The starting design was a 118-residue nanobody set against a type VI secretion protein from Erwiniaceae. Structures and outcomes alike were computed, so every effect on binding described here is a prediction rather than a measurement.

Target sequence: MKKFLMLFALTLSPAALAITPPVPDSFKQPQIFSNWLLNRCAGKASTDKAFTNDAFKSASAWLEVSHLPVEAFSDGDKLINAYLKMNLTGSVTGNFNMMKCTLLSQSQDAEALYNKYKK

Starting nanobody: QVQLVETGGGLVQPGGSLKLSCAASGSTVSNLLMGWYRQAPGKQRELVATMTLSGSAKSEDSVKGRFTISRDNAKNTVYLQMNSLKPEDTAVYYCNAFDAASPSGAYWGQGTQVTVSS

Folding the sequences together gives this model.
């Protein structure tokens, strides 16, 4: 008498988050430049080598799809340096370098720089 | 530090061709956003062509179809092939680079003269 024992294993898979990330070259040119400024600024502000490498590579991916000339990025570095030197004060002590980079990327200064070098 | 040296300029007849070279040292050209610029007498300097980090070439509308930028990673050199040259292409041609891999970014060559004349 051979009874075949069927073991039904109930596998509970966690629900995977489905993501559909946008591609960099689908962004408009002003936003591409703002994203470059954000990532470049983050890399220039950090002393952690692994983070700096990642930030510069991320910025370079945005630069790859930019239509701006080399001068825009050279002047972008000057604008980044100016933002990183400013003093932000508040109730929490710190340099707030990521806030500076966010403010820069959303700024009228960034928009003016883009408009200077766009065709 | 990055150094850029342009060569290949000269005198050419209208309809002729030249190939400019920009030899880079101090960084790998695949880490550089590179461009060719030109400046005619009494004019502002203008972008002519760009080589992206991945090696994609783009020519500006004023020279599209006539000028082609290219890159040779083994020689660490960027080129500008100039065809169907016109007298209005007469200028000093400059190579420029932005070093995307370092916090210090922009470099220029000394330029090479291109003269298109009969």
């Amino acid at each position: 008498m051979k009874k075949f024992l069927m073991l039904f294993a109930l596998t509970l898979s966690p629900a995977a988050l489905a993501i559909t990330p946008p591609v960099p070259d689908s962004f408009k040119q002003p936003q591409i430049f703002s994203n470059w400024l954000l990532n470049r600024c983050a890399g220039k502000a950090s002393t952690d080598k692994a983070f700096t490498n990642d930030a510069f590579k991320s910025a370079s991916a945005w630069l790859e799809v930019s239509h701006l000339p080399v001068e825009a990025f050279s002047d972008g570095d000057k604008l980044i340096n100016a933002y990183l030197k400013m003093n932000l004060t508040g109730s929490v002590t710190g340099n707030f370098n990521m806030m500076k980079c966010t403010l820069l990327s959303q700024s009228q200064d960034a928009e003016a720089l883009y408009n200077k070098y766009k065709k | 530090q990055v150094q850029l040296v342009e060569t290949g300029g000269g005198l050419v007849q209208p309809g002729g061709s030249l190939k400019l070279s920009c030899a880079a040292s101090g960084s790998t050209v695949s880490n550089l956003l590179m461009g060719w610029y030109r400046q005619a007498p009494g004019k502002q300097r203008e972008l002519v062509a760009t080589m992206t980090l991945s090696g994609s070439a783009k020519s500006e509308d004023s020279v599209k179809g006539r000028f082609t930028i290219s890159r040779d990673n083994a020689k660490n050199t960027v080129y500008l092939q100039m065809n169907s040259l016109k007298p209005e292409d007469t200028a000093v041609y400059y190579c420029n680079a932005f070093d995307a891999a370092s916090p210090s970014g922009a470099y220029w060559g000394q330029g090479t003269q291109v003269t298109v004349s009969s």

Residues are numbered sequentially along each chain, not by an antibody convention. The nanobody lay across a largely helical surface. In CDR3, Phe98 packed among the target's Trp36, Arg40, Leu63, Phe73, Ser74 and Asp77, while the loop's backbone hydrogen-bonded to the target's Arg40 and Lys44. Leu33 of CDR1 rested on the target's Leu63, Val70 and Phe73, and Thr52 and Ser54 of CDR2 bonded to its Glu64. From the framework, Tyr37 hydrogen-bonded to the target's Glu71, and Glu60 formed a salt bridge with its Lys119.

## Trial 1: Leu53Pro

Leu53 of CDR2 packed against the target's Ser60 and Leu63. With Leu53Pro, the predicted association improved, and the variant became the current lead. Proline kept only the Leu63 contact, while the binder's Asp99 gained a backbone hydrogen bond to the target's Arg40. The ring may have steadied CDR2 in a suitable shape.

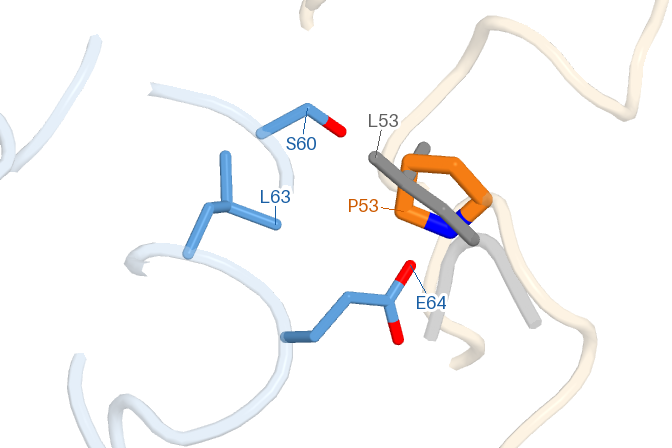
Leu53Pro beside the target's Ser60, Leu63 and Glu64, with the old side chain gray, the new one orange and target residues blue. Each close-up shows one of several predicted models, with close polar atoms joined by dashes; the description keeps to bonds found in a majority of the models.

## Trial 2: Asp99Glu/Ala100Phe

Both CDR3 residues had hydrogen-bonded through their backbones to the target's Arg40. With Asp99Glu/Ala100Phe, the modelled complex seemed far more loosely bound, and the pair was discarded. No reliable pose emerged. Larger side chains may have distorted the loop, but neither could be blamed individually.

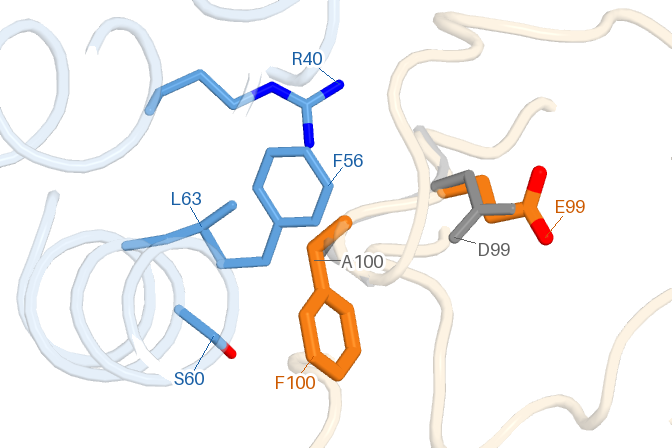
Asp99Glu/Ala100Phe near the target's Arg40, Phe56, Ser60 and Leu63.

## Trial 3: Gly35Ser/Phe98Tyr

The binder's Gly35 grazed the target's Val70, while Phe98 filled the pocket around the target's Trp36 and Phe73. With Gly35Ser/Phe98Tyr, the predicted binding ranked alongside that of the current lead, which stayed. Ser35 made no lasting contact. Tyr98 kept much of the packing and hydrogen-bonded to the target's Arg40 and Asp77, but the binder's Leu33 lost the target's Val70, and Pro53 lost Leu63. Polar gains may have offset packing losses.

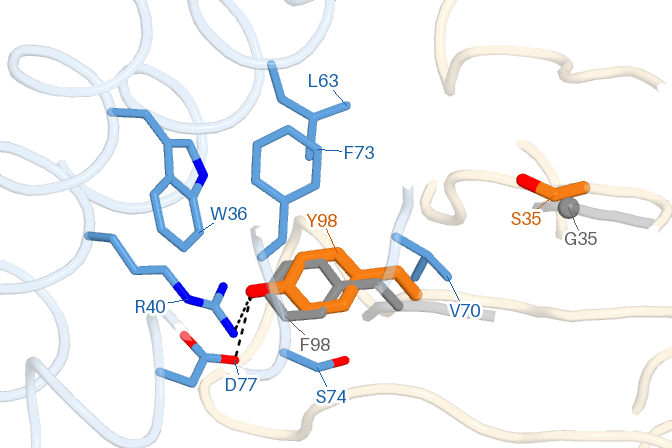
Gly35Ser/Phe98Tyr among the target's Trp36, Arg40, Val70, Phe73 and Asp77.

## Trial 4: Asn96Val

Asn96, at the base of CDR3, packed on the target's Val70. Asn96Val was predicted to make the binder more potent at binding, and it joined the current lead. Valine kept the same partner, presumably matching that nonpolar surface better than an amide could. The gain came despite the loss of the binder's Pro103 backbone bond to the target's Lys44.

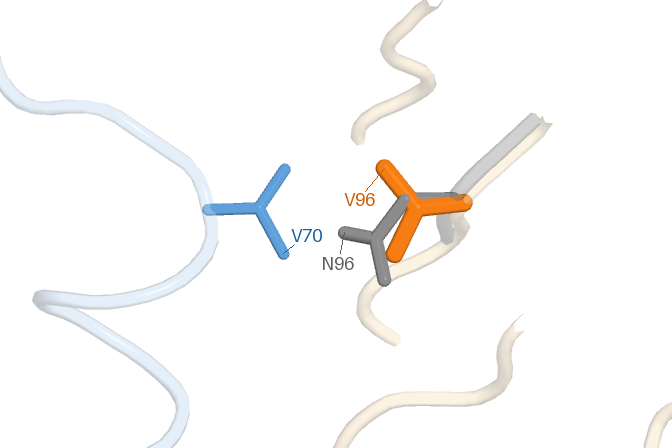
Asn96Val beside the target's Val70.

## Trial 5: Lys58Tyr

Lys58 of CDR2 lay close to another positive charge, the target's Lys119. With Lys58Tyr, the computed association deteriorated, and lysine stayed. Tyrosine found no stable partner. Removing a repulsion might have been expected to help, and the contacts did not explain the decline.

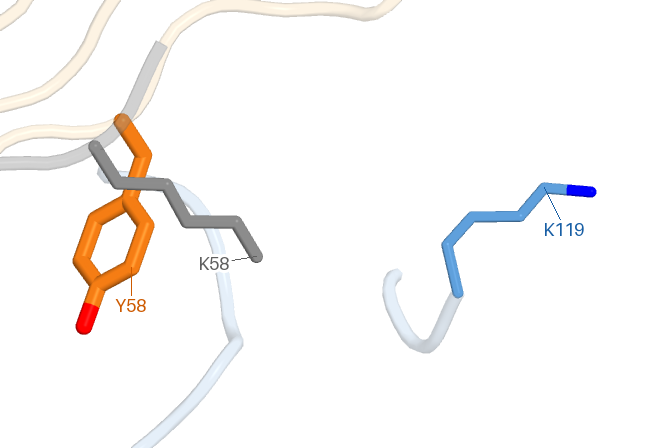
Lys58Tyr near the target's Lys119.

## Trial 6: Gly105Arg/Ala106Gly

Late in CDR3, Gly105 brushed the target's Asp77, and Ala106 its Val70 and Ser74. With Gly105Arg/Ala106Gly, the complex was predicted to be more loosely bound, and both were set aside. Gly106 gained a backbone bond to Ser74, but Arg105 formed no salt bridge with Asp77 or any other persistent contact. Relocating the glycine may have altered the loop's preferred shape.

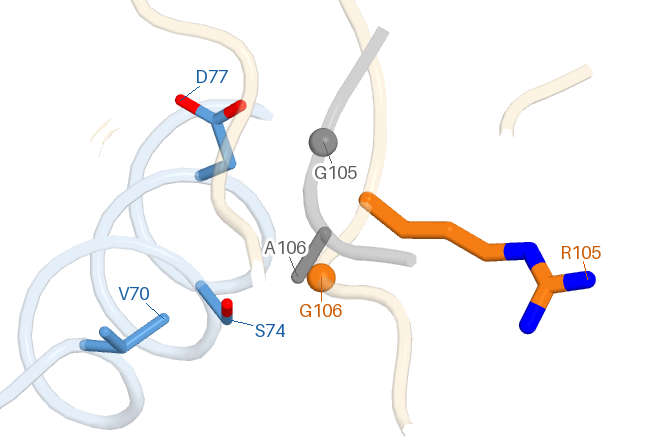
Gly105Arg/Ala106Gly near the target's Val70, Ser74 and Asp77.

## Trial 7: Asp99Leu

The binder's Asp99 engaged the target's Arg40 through its backbone. With Asp99Leu, the binder ranked far below the current lead in predicted binding and was dropped. It could not be placed with confidence. Since leucine has the same backbone groups, the short acidic side chain probably mattered indirectly, perhaps by shaping CDR3. That would also fit the earlier result involving glutamate.

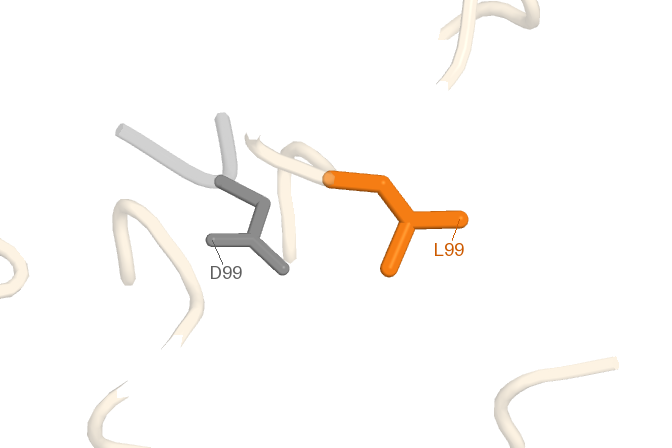
Asp99Leu, with no target residue close enough to be drawn.

## Trial 8: Phe98Trp

The binder's Phe98 sat against the target's Trp36, Leu63, Phe73 and their neighbors. Phe98Trp was expected to leave the binder less potent at binding, and it was not adopted. Tryptophan retained those partners, reached the target's Val70 and hydrogen-bonded to Asp77. The binder's Pro103 regained its bond to the target's Lys44, but Pro53 lost Leu63. The larger ring may have shifted the fit enough to outweigh its added contacts.

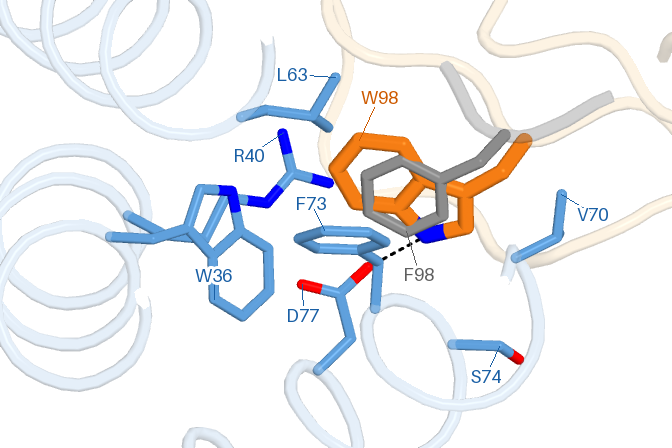
Phe98Trp among the target's Trp36, Arg40, Leu63, Phe73 and Asp77.

## Trial 9: Thr52Asp

Thr52 of CDR2 packed on the target's Glu64 and hydrogen-bonded to it. With Thr52Asp, the predicted association deteriorated sharply, so threonine remained. No dependable binding geometry was found. Aspartate would have set one negative charge against another, a likely cause.

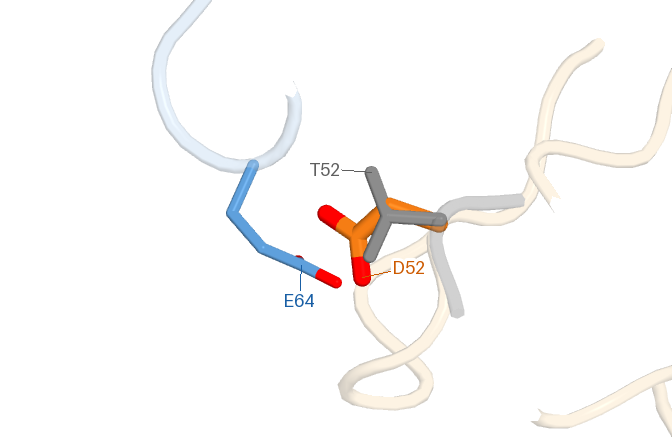
Thr52Asp, laid onto the earlier design's pose, beside the target's Glu64.

## Trial 10: Phe98Gly

The ring of the binder's Phe98 spanned the pocket from the target's Leu63 to Asp77. With Phe98Gly, the modelled complex seemed much more loosely bound, and the substitution was rejected. Its pose was left uncertain. Glycine presumably emptied the pocket and made CDR3 more flexible as well.

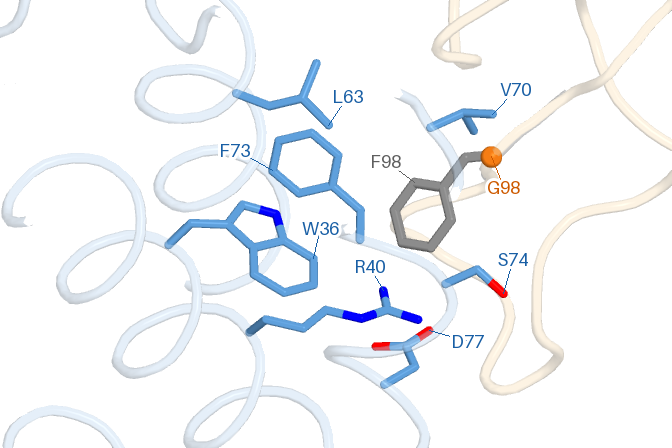
Phe98Gly at the pocket lined by the target's Trp36, Leu63, Phe73 and Asp77.

## Trial 11: Thr52Lys/Ala101Ile

The binder's Thr52 bonded to the target's Glu64, while Ala101 of CDR3 lightly touched the target's Arg40 and Phe56. With Thr52Lys/Ala101Ile, the binder ranked above the current lead in predicted binding and replaced it. Lys52 packed on Glu64 and hydrogen-bonded to the backbone of the target's Glu64 and Ser66. Ile101 remained peripheral, now also brushing the target's Ser60, and framework Arg45 gained a salt bridge with the target's Glu71. A long, positive side chain plausibly suited this acidic helix end, though the credit could not be divided between the substitutions.

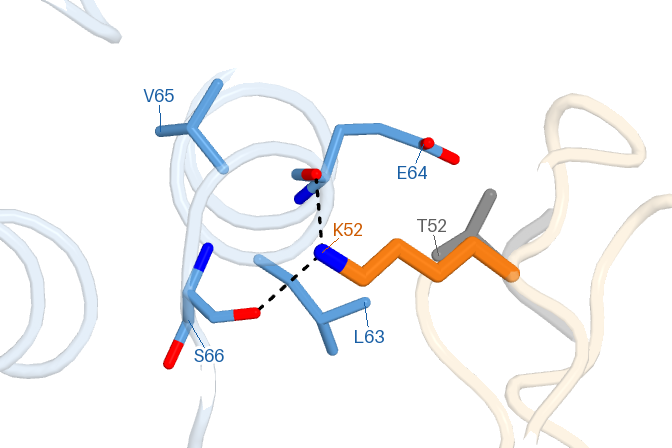
Thr52Lys beside the target's Leu63, Glu64, Val65 and Ser66.

## Trial 12: Ala100Gly/Gly105Leu

In CDR3, Ala100 now only skimmed the target's Arg40, Phe56, Ser60 and Leu63, and Gly105 its Arg40 and Asp77. Ala100Gly/Gly105Leu was predicted to make the binder far less potent at binding, and was abandoned. No trustworthy pose resulted. Such slight contacts hardly explained the loss, so a change in loop conformation seemed more likely.

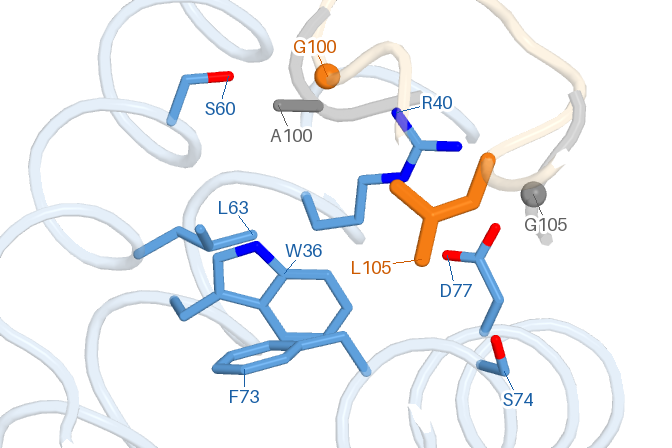
Ala100Gly/Gly105Leu near the target's Arg40, Ser60, Leu63 and Asp77.

## Trial 13: Lys52Gly

The binder's Lys52 reached the backbone of the target's Glu64 and Ser66. With Lys52Gly, the computed association weakened, and lysine was retained. Glycine scarcely met Glu64, and the binder's Arg45 lost its salt bridge. The binder's Ser54 packed on Glu64 and Ser56 bonded to it, apparently without fully compensating. This supported a contribution from lysine itself, with a missing side chain seemingly less harmful than an acidic one.

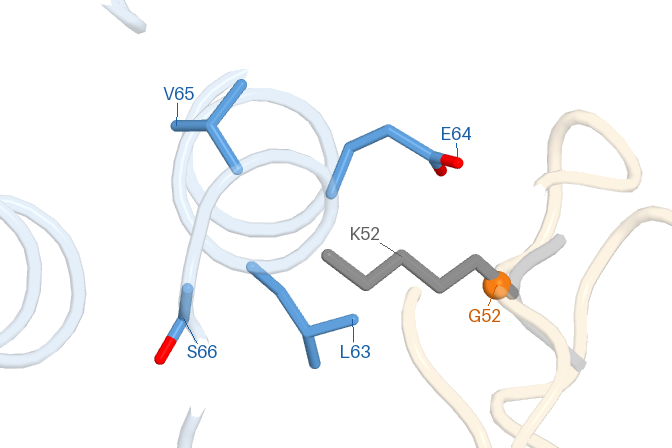
Lys52Gly beside the target's Leu63, Glu64, Val65 and Ser66.

## Trial 14: Lys58Tyr

In the current lead, the binder's Lys58 had no consistent target partner. With Lys58Tyr, the modelled complex seemed just as tightly bound, and the lead was unchanged. Tyrosine grazed the target's Lys119, and the binder's Lys52 added a bond to the backbone of the target's Leu63. The contrast with trial 5 suggested that this substitution's effect depended on the surrounding sequence.

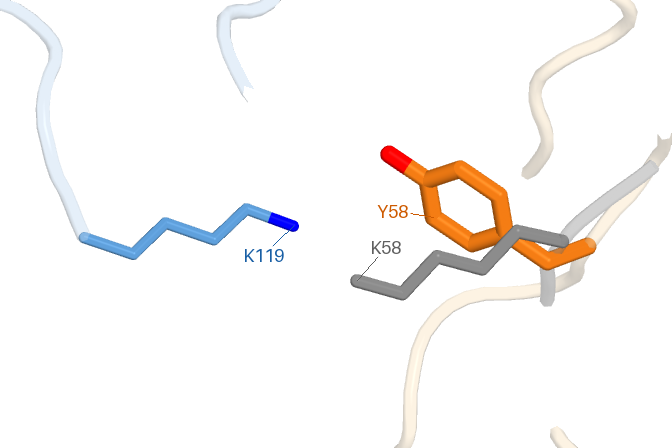
Lys58Tyr alongside the target's Lys119.

## Trial 15: Leu33Phe/Phe98Ala

The binder's Leu33 and Phe98 both packed on the target's Leu63 and Phe73, with Leu33 also covering Val70. With Leu33Phe/Phe98Ala, predicted binding fell far below that of the current lead, and neither was kept. Phe33 extended to the target's Pro69, but Ala98 merely grazed Val70, and the binder's Arg45 lost its salt bridge. Given the glycine result, the vacated pocket was the likely cause, leaving the effect of Phe33 alone unknown.

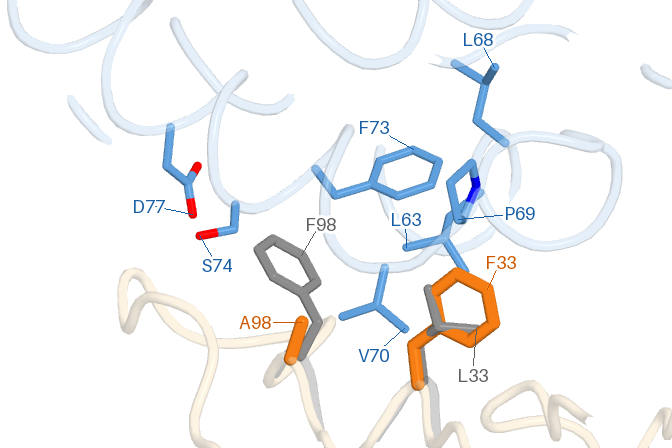
Leu33Phe/Phe98Ala against the target's Leu63, Pro69, Val70 and Phe73.

## Trial 16: Ser102Ala

Ser102 of CDR3 made a backbone hydrogen bond to the target's Arg40. Ser102Ala was expected to leave the binder equally potent at binding, and was not carried forward. Alanine preserved the bond, and the binder's Pro103 recovered its bond to the target's Lys44. The serine hydroxyl appeared dispensable.

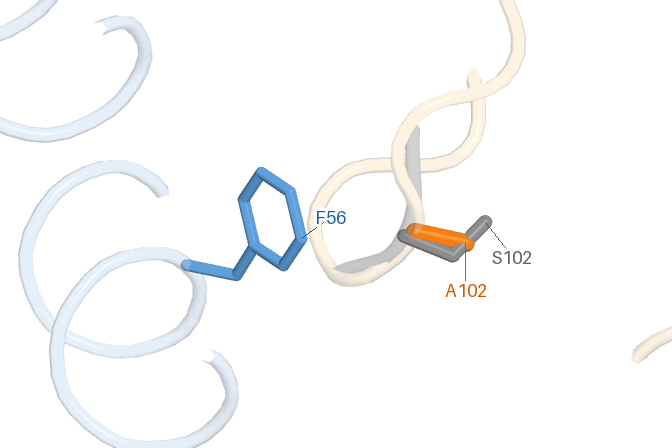
Ser102Ala near the target's Phe56.

## Trial 17: Ala97Thr/Ser104Thr

In CDR3, Ala97 had no regular target contact and Ser104 just brushed the target's Arg40. With Ala97Thr/Ser104Thr, the predicted association held, and the current lead stood. Thr97 grazed the target's Val70, Thr104 made no sustained contact, and the binder's Arg45 lost its salt bridge. These marginal positions apparently tolerated modest changes, and that bridge did not seem essential.

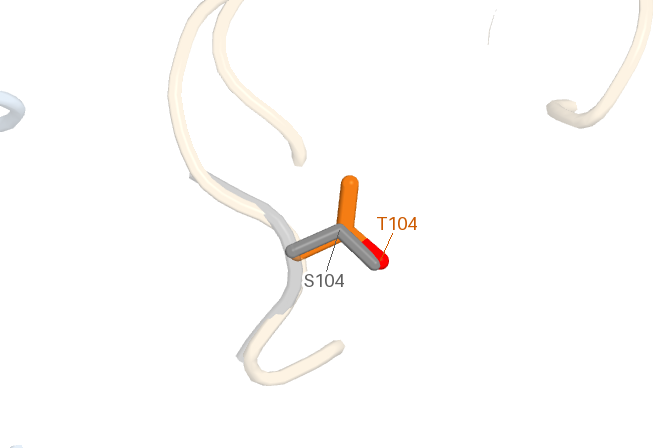
Ser104Thr, with no target residue close enough to be drawn.

## What the target wants from a binder

The best design came from trial 11 and carried Thr52Lys/Leu53Pro/Asn96Val/Ala101Ile. Its interface was modelled with confidence, and its predicted binding was far better than that of the starting nanobody.

Final nanobody: QVQLVETGGGLVQPGGSLKLSCAASGSTVSNLLMGWYRQAPGKQRELVATMKPSGSAKSEDSVKGRFTISRDNAKNTVYLQMNSLKPEDTAVYYCVAFDAISPSGAYWGQGTQVTVSS

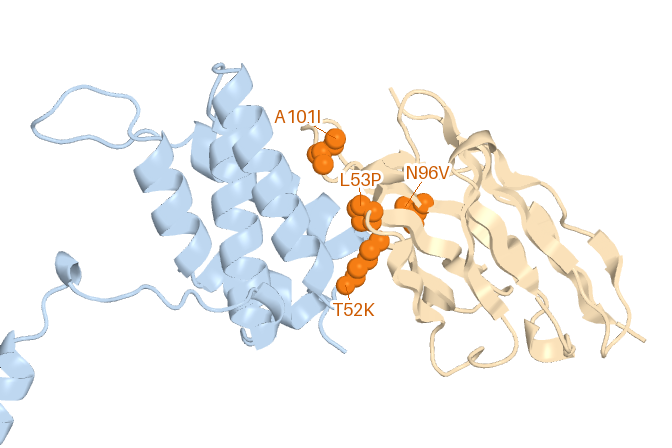
The final complex, with the target pale blue, the binder pale orange and side chains that differ from the start as orange spheres.

The predictions favored a single aromatic ring at binder position 98, filling the pocket by the target's Trp36, Leu63 and Phe73. Phenylalanine served, and tyrosine was tolerated alongside Ser35. Around it, they favored a nonpolar surface, with the binder's Leu33, Pro53 and Val96 covering the target's Leu63 and Val70. At the target's Glu64, the preferred arrangement was the binder's Lys52 supported by Ser54. The CDR3 backbone held the target's Arg40, with aspartate preferred at binder position 99. Framework Tyr37, Arg45 and Glu60 supplied polar contacts but were never varied.

The predictions argued against shrinking position 98 or enlarging it to tryptophan, placing an acid at 52, and replacing Asp99. Changes at binder positions 100 and 105 also warranted caution, although they were tried only in pairs. Added contacts alone were a poor guide, and light contact with the target did not make a CDR3 residue safe to change.